# Side-chain recognition between a minibinder and a PucR helix-turn-helix protein

The target is a PucR C-terminal helix-turn-helix domain-containing protein from Rubrobacteraceae.

Target sequence: MNPKNLLRRLASSPDLAPFRELVRPLAEHDRRRGSDLIRTLRVYFACGANASEAADRLWLHRNSLLYRLQRISSITGLDLKDPEARFALQIGLLAMEQQERKATVLKVKGRGRE

Starting binder sequence: DDDYTKEEAARKALRFFRKGLKKGAKIAREASKRGDYTDEELEKAAAILRFLISILRFLRNGGKGAKKFFKRAEEFERKYLQ

In silico complex, binder last:
């Protein structure tokens, strides 16, 4: 098994519930308010935690991106300047994504099989 | 385990947990500078994630088998978290 697939399998573990719980409030806030904090956080990490690059990729003014990052910190209770907190959130996003991807695949497979 | 109270086992396990998070963060930062992970970095990240999962299981199970668990954790630390 290649390392990327191993990482995805590990991210599906039920034991990662604490990491999924770190990010769940962001998903709930997005649903309730129509915001995009989960996507903002994903792009931020894809840019190596570079706020200016993330703002550019999201087509946001830099101050708007910084406000969203502050909202993320407030909602999660985590300091995004802390590398350990950033990595915990990255695990949480990966674990949530794998749970969502798995649910979608099961739905398609159920239809396609029958 | 006779050598650890429940609280002592939990505290020591959380120290290993933080070390795993710290090393994972370093790998992620270096990969971000290049824009991609190498296969070696992905293997280390997977090993670290497996280690973090084992710590969470240990804590959920009340820290049973702490002496054996920490022997394995110390071996992992020497190999991966330095």
């Amino acid at each position: 098994m290649n390392p990327k697939n191993l990482l995805r399998r590990l991210a599906s573990s039920p034991d990662l519930a604490p990491f999924r719980e770190l990010v769940r409030p962001l998903a709930e806030h997005d649903r309730r308010r129509g915001s995009d904090l989960i996507r903002t956080l994903r792009v931020y990490f894809a840019c190596g935690a570079n706020a200016s690059e993330a703002a550019d990729r999201l087509w946001l003014h830099r101050n708007s991106l910084l406000y969203r990052l502050q909202r993320i910190s407030s909602i999660t209770g985590l300091d995004l300047k802390d590398p350990e907190a950033r990595f915990a959130l990255q695990i949480g996003l990966l674990a949530m994504e794998q749970q969502e991807r798995k649910a979608t695949v099961l739905k398609v497979k159920g239809r396609g099989r029958e | 385990d006779d050598d650890y109270t429940k609280e002592e086992a939990a505290r020591k396990a959380l120290r290993f947990f933080r070390k795993g998070l710290k090393k994972g963060a370093k790998i992620a930062r270096e990969a971000s500078k290049r824009g991609d992970y190498t296969d070696e970095e992905l293997e280390k990240a997977a090993a670290i994630l497996r280690f973090l999962i084992s710590i969470l299981r240990f804590l959920r199970n009340g820290g049973k088998g702490a002496k054996k668990f920490f022997k394995r954790a110390e071996e992992f630390e020497r190999k991966y978290l330095q």

Every structure and every change in binding described here is predicted by computation rather than measured.

## 1. R29→D

With R29→D in the binder's first helix, predicted binding improves greatly. The original arginine has no stable partner on the target, whereas the aspartate forms a salt bridge with target R86. The gain probably comes from placing a negative charge where a positive one lay near another arginine. This variant becomes the parent sequence.

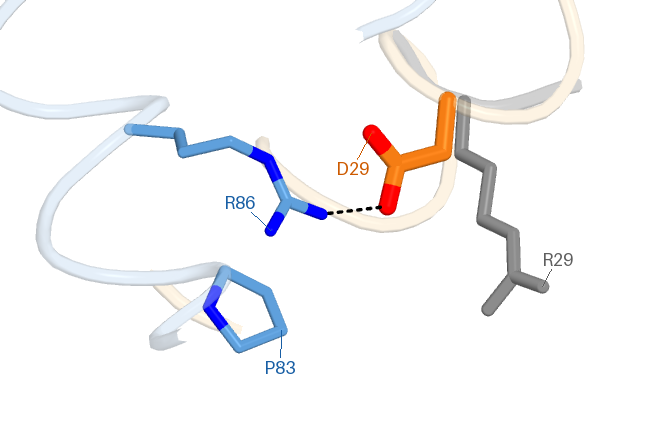
R29→D near target P83 and R86, with the old side chain in gray, the new one in orange and target residues in blue. These views use one predicted model apiece and draw its polar contacts as dashes; the text counts only contacts that most of the models share.

## 2. A25→M

As a result of A25→M in helix 1, computed affinity falls sharply. The alanine rests against target P83 and F87. Methionine keeps both neighbors and also reaches target R86 and Q90, but more contact need not mean a better fit. A likely reading is that the site suits a methyl group, and a longer side chain hinders close seating of the helix. The parent sequence stands.

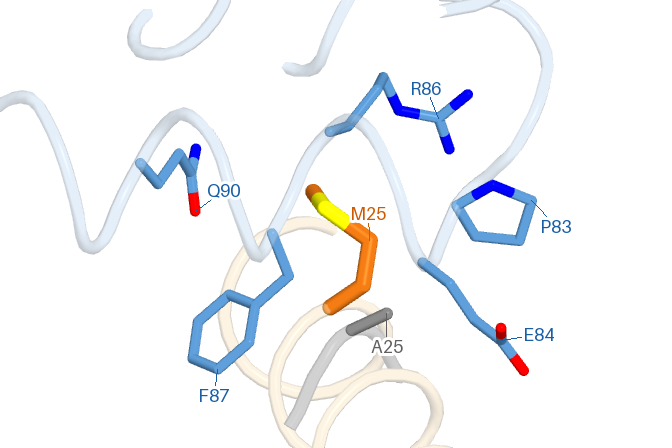
A25→M among target P83, E84, R86, F87 and Q90.

## 3. R60→E

In terms of predicted binding, R60→E in helix 2 is a large step backward from the parent sequence. The arginine forms a salt bridge with D15, in a target loop, while glutamate finds no lasting contact. Loss of that ion pair is the probable cause, perhaps compounded by repulsion between the two carboxylates. Arginine stays.

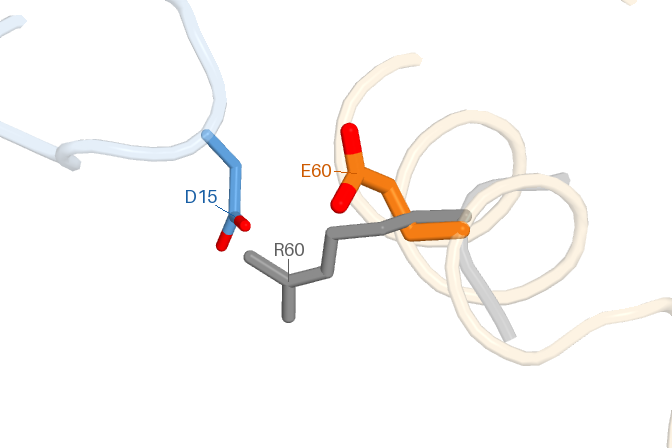
R60→E beside target D15.

## 4. E43→D and R57→G

With both E43→D and R57→G in helix 2, the binder is expected to fall far short of the parent sequence. The shorter acid at position 43 only grazes target P3, against which the glutamate rests, and binder D39 loses its contact with that proline. Glycine at 57 gives up both packing and a salt bridge with target D15, and its flexibility may also weaken the helix. The cost cannot be divided between the two mutations, and neither is kept.

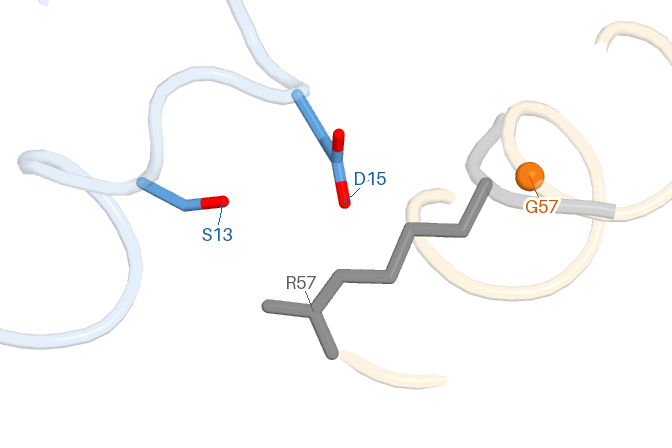
R57→G near target S13 and D15.

## 5. R60→Y

The calculations predict that R60→Y in helix 2 weakens binding severely. Tyrosine cannot replace the salt bridge to target D15 and makes no stable contact of its own. Elsewhere, binder D39 leaves target P3, and new contacts, including a hydrogen bond from binder S32 to the backbone of target F45, do not compensate. Since a neutral and an acidic replacement both fare badly, the missing positive charge is the simplest explanation. The parent sequence keeps R60.

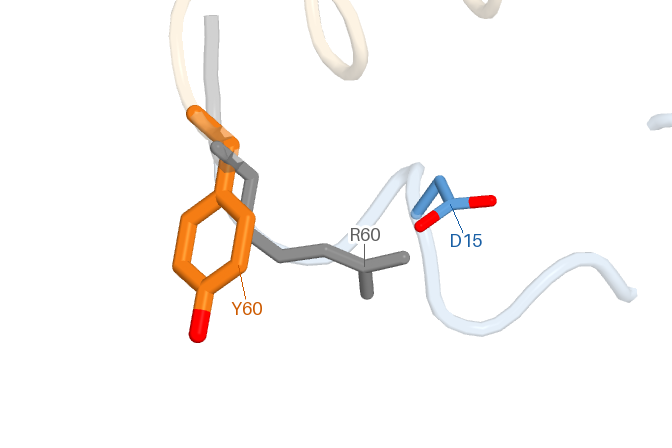
R60→Y beside target D15.

## 6. E75→D

Predicted binding holds with E75→D. The position lies in helix 3, and neither acid engages the target. Shortening a side chain away from the interface while preserving its charge appears to matter little, and the mutation is not carried forward.

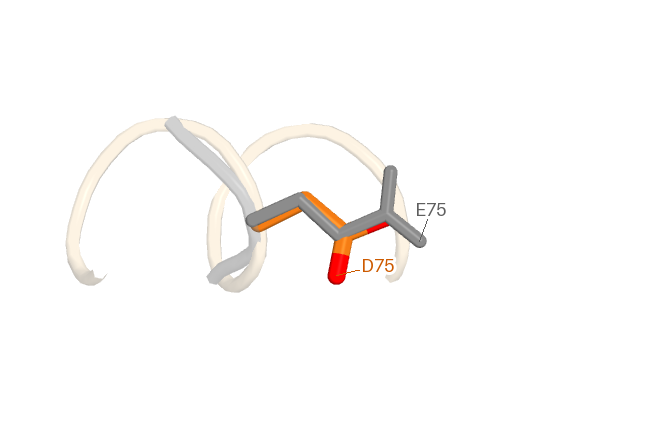
E75→D, with no target residue close enough to be drawn.

## 7. G24→W and I53→L

As a result of G24→W in helix 1 and I53→L in helix 2, modelled affinity drops steeply. In the parent sequence, G24 just brushes target F87, and I53 lies against target L10, D15 and L16. The variant cannot be placed on the target with confidence, so its contacts are unknown. An indole ring may not fit where glycine allows a close approach, and leucine's different branching may suit the other site poorly. Either mutation or both could be responsible, and both are set aside.

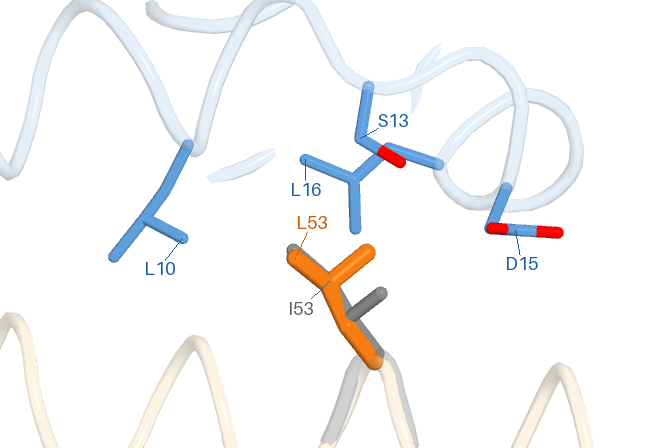
I53→L near target L10, S13, D15 and L16, with the variant laid onto the pose of the parent sequence.

## 8. T5→S

For predicted binding, T5→S is neither a gain nor a loss. This loop position near the binder's N terminus has no persistent contact with the target as either threonine or serine. Removing a methyl group there seems to be of little consequence, and the parent sequence is unchanged.

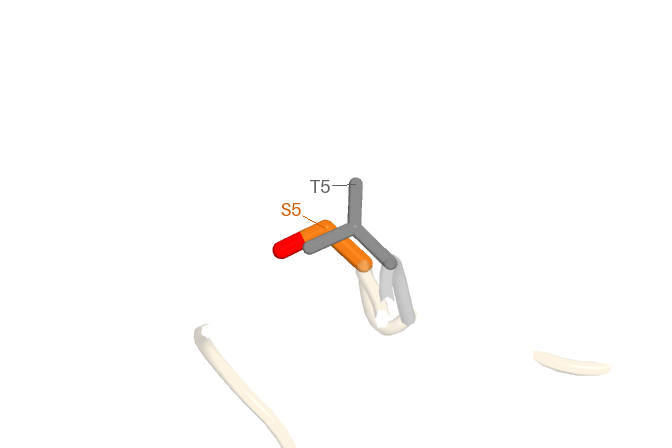
T5→S, with no target residue near enough to appear.

## 9. L49→W

A binder carrying L49→W in helix 2 is expected to underperform the parent sequence by a wide margin. The leucine sits within a hydrophobic cluster formed by target L7, L10, L16 and I91. With tryptophan, no reliable bound arrangement emerges. Hydrophobicity alone appears insufficient, since the broad, rigid ring probably exceeds the space that leucine fills. Leucine is retained.

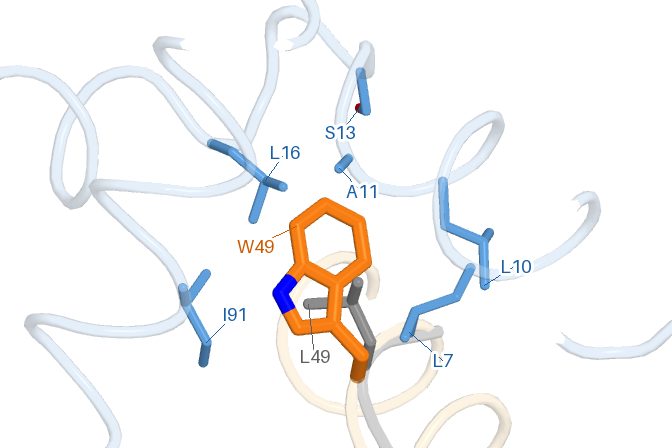
L49→W among target L7, L10, L16 and I91, with the variant superimposed on the pose of the parent sequence.

## 10. F17→I

The calculations predict that F17→I in helix 1 strengthens binding. The phenylalanine touches target F19, whereas isoleucine has no sustained target contact, so the contacts at this position do not explain the gain. Elsewhere, binder L21 picks up target A88 and binder L56 picks up target L16. The smaller side chain may let these leucines settle more closely onto the target. This variant becomes the parent sequence.

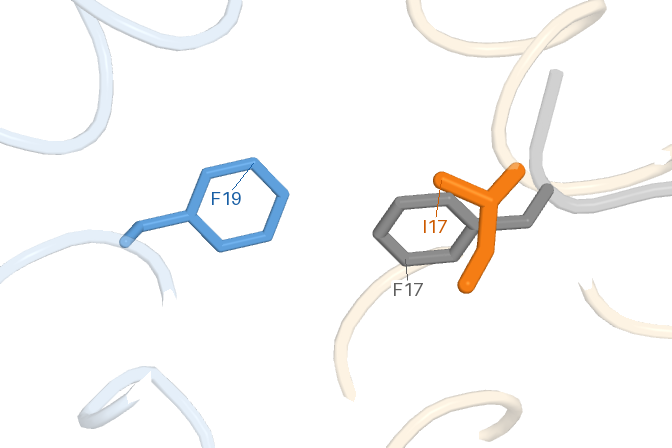
F17→I near target F19.

## 11. A28→N

Computed binding stays about level with A28→N in helix 1. Asparagine preserves the alanine's contact with target F87 and adds a hydrogen bond to target Q90. Meanwhile, target E84 gains a contact with binder A25 and loses one with binder L21. An amide must give up bonds to water in order to pair across an interface, which may be why the new bond brings no clear benefit. The variant is not adopted.

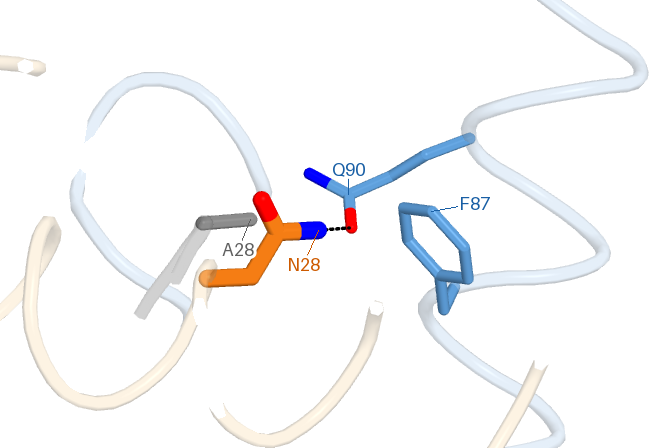
A28→N beside target F87 and Q90.

## 12. L21→E and K22→H

As a result of L21→E and K22→H in helix 1, predicted affinity decreases greatly. In the parent sequence, L21 nestles among target F19, E84 and A88, and K22 lies against the same E84. The variant yields no trustworthy model of the complex. Glutamate would bring a negative charge into a partly nonpolar site next to another acid, while histidine would remove most of the neighboring positive charge. Both are plausible penalties, but the variant does not separate them. Neither mutation is kept.

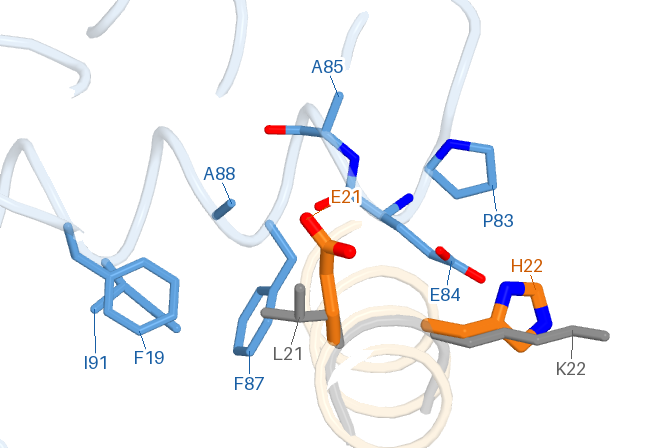
L21→E and K22→H near target F19, E84, F87 and A88, with the variant laid onto the pose of the parent sequence.

## 13. R50→D

In terms of modelled binding, R50→D in helix 2 is on a par with the parent sequence. Both arginine and aspartate lean on target L10, and neither forms a salt bridge with the target. The lack of a charged partner may explain why charge reversal is tolerated here although it is costly at binder position 60. The parent sequence stands.

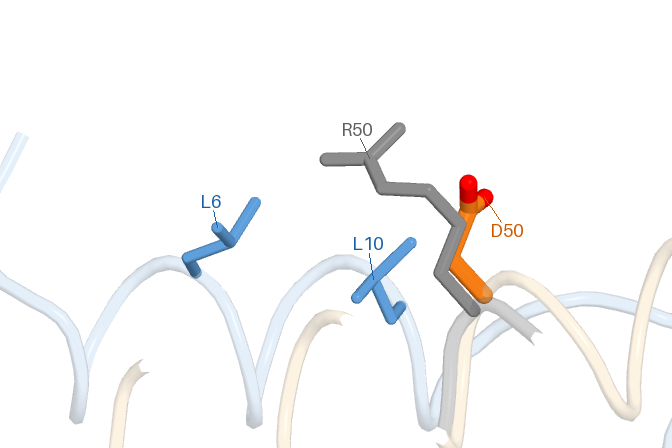
R50→D near target L6 and L10.

## 14. A28→N and A45→I

With A28→N in helix 1 and A45→I in helix 2, the binder is expected to outbind the parent sequence. Binder A45 only skims target L7, but the larger isoleucine reaches target F87. Binder N28 again touches F87 and hydrogen-bonds to target Q90. Nearby, binder A25 gains target E84 and F87, binder D29 gains target P83, and binder L21 loses target E84 and A88.

Because A28→N alone makes little difference to the same parent sequence, adding A45→I appears to tip the balance, plausibly by enclosing more of the aromatic ring of F87. Whether the isoleucine needs the asparagine is untested. Both mutations enter the parent sequence.

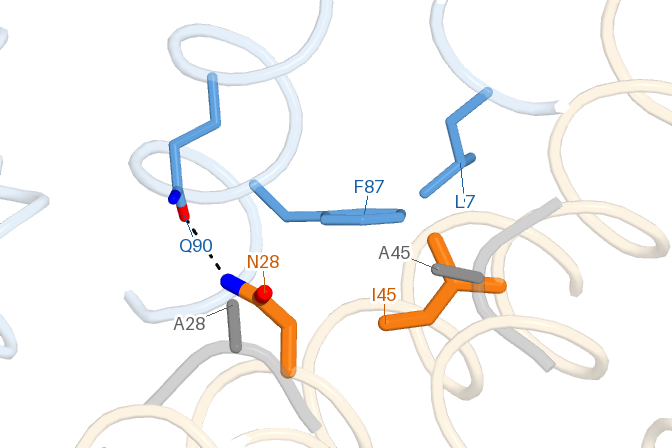
A28→N and A45→I with target L7, F87 and Q90.

## 15. K26→E and L52→M

The calculations predict that K26→E in helix 1 and L52→M in helix 2 together leave binding essentially unchanged. Position 26 has no steady target partner with either charge. Binder L52 lightly touches target F19 and I91, while methionine makes fuller contact with F19. Binder L21 regains target A88, but binder L56 loses target L16. These exchanges of nonpolar contact may roughly cancel, and the pair is not carried forward.

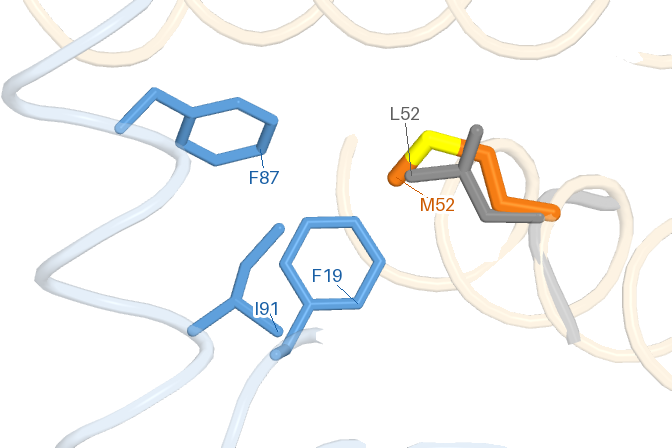
L52→M near target F19, F87 and I91.

## 16. K22→R and L49→P

Predicted binding worsens drastically with K22→R in helix 1 and L49→P in helix 2. In the parent sequence, K22 meets target E84, and L49 fits against target L10, L16 and I91. No dependable binding mode is found for the variant. Arginine conserves the charge, whereas proline removes the leucine's reach and lacks the backbone NH needed for helical hydrogen bonding. Proline is therefore the likelier cause on chemical grounds, though neither mutation is tested alone. Both are dropped.

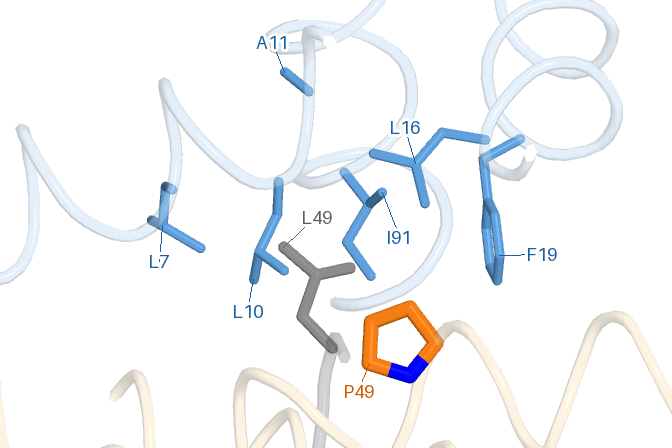
L49→P among target L7, L10, L16 and I91.

## 17. R50→M

After R50→M in helix 2, computed affinity holds steady. Methionine lies against target L10 as arginine does, while binder D29 loses its packing contact with target P83. Basic, acidic and nonpolar residues all perform similarly at position 50, which suggests that this contact demands little chemical specificity. The parent sequence keeps its arginine.

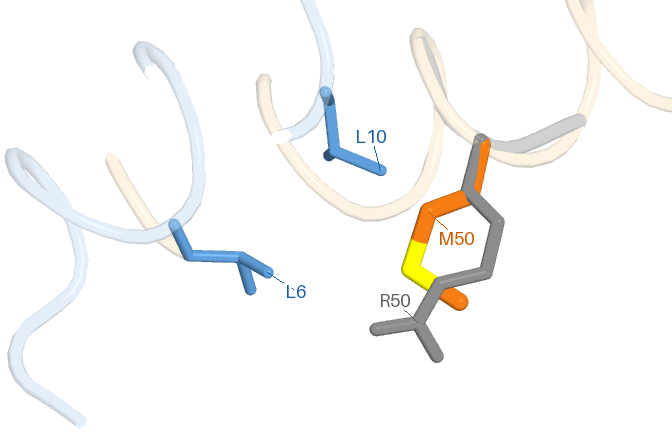
R50→M near target L6 and L10.

## The best design and what the target favors

The best design is variant 14, which carries F17→I, A28→N, R29→D and A45→I and is predicted to bind far better than the starting binder.

Final binder sequence: DDDYTKEEAARKALRFIRKGLKKGAKINDEASKRGDYTDEELEKIAAILRFLISILRFLRNGGKGAKKFFKRAEEFERKYLQ

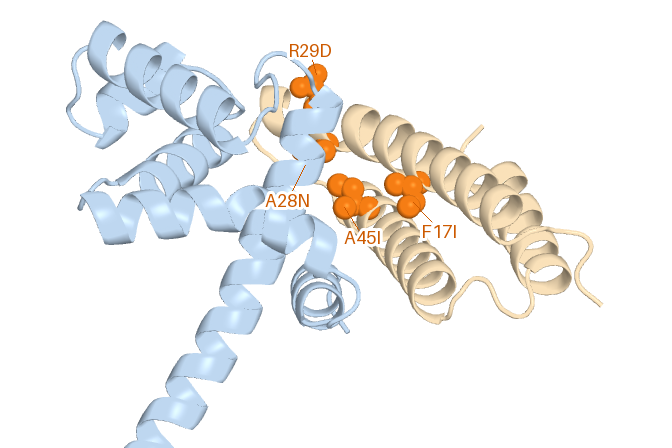
The whole final complex, with the target in pale blue, the binder in pale orange and the side chains that differ from the start as orange spheres.

The confidently modelled interface rests on binder helices 1 and 2, and the predictions favor well-fitted aliphatic side chains at its center. Binder L49 meets target L10, L16 and I91, with binder I53 and L56 extending the cover around target L16 and F19. Binder L21, A25, N28 and I45 surround target F87. Position 25 does better with alanine than with methionine, while position 45 benefits from isoleucine, at least alongside N28. At position 17, isoleucine is preferred to phenylalanine, apparently for indirect reasons.

Around this center, the predictions favor complementary charges: an acid at binder position 29 for target R86, and arginine at 60, and probably at 57, for target D15. Binder position 50 accepts varied chemistry, and positions 5 and 75 tolerate conservative changes away from the interface.

The predictions argue against bulky replacements at binder positions 25 and 49 and against losing the positive charge at 60. With less certainty, because the evidence comes from paired mutations, they also disfavor a large ring at 24, an acid at 21, and proline or glycine in place of the contacting residues of helix 2.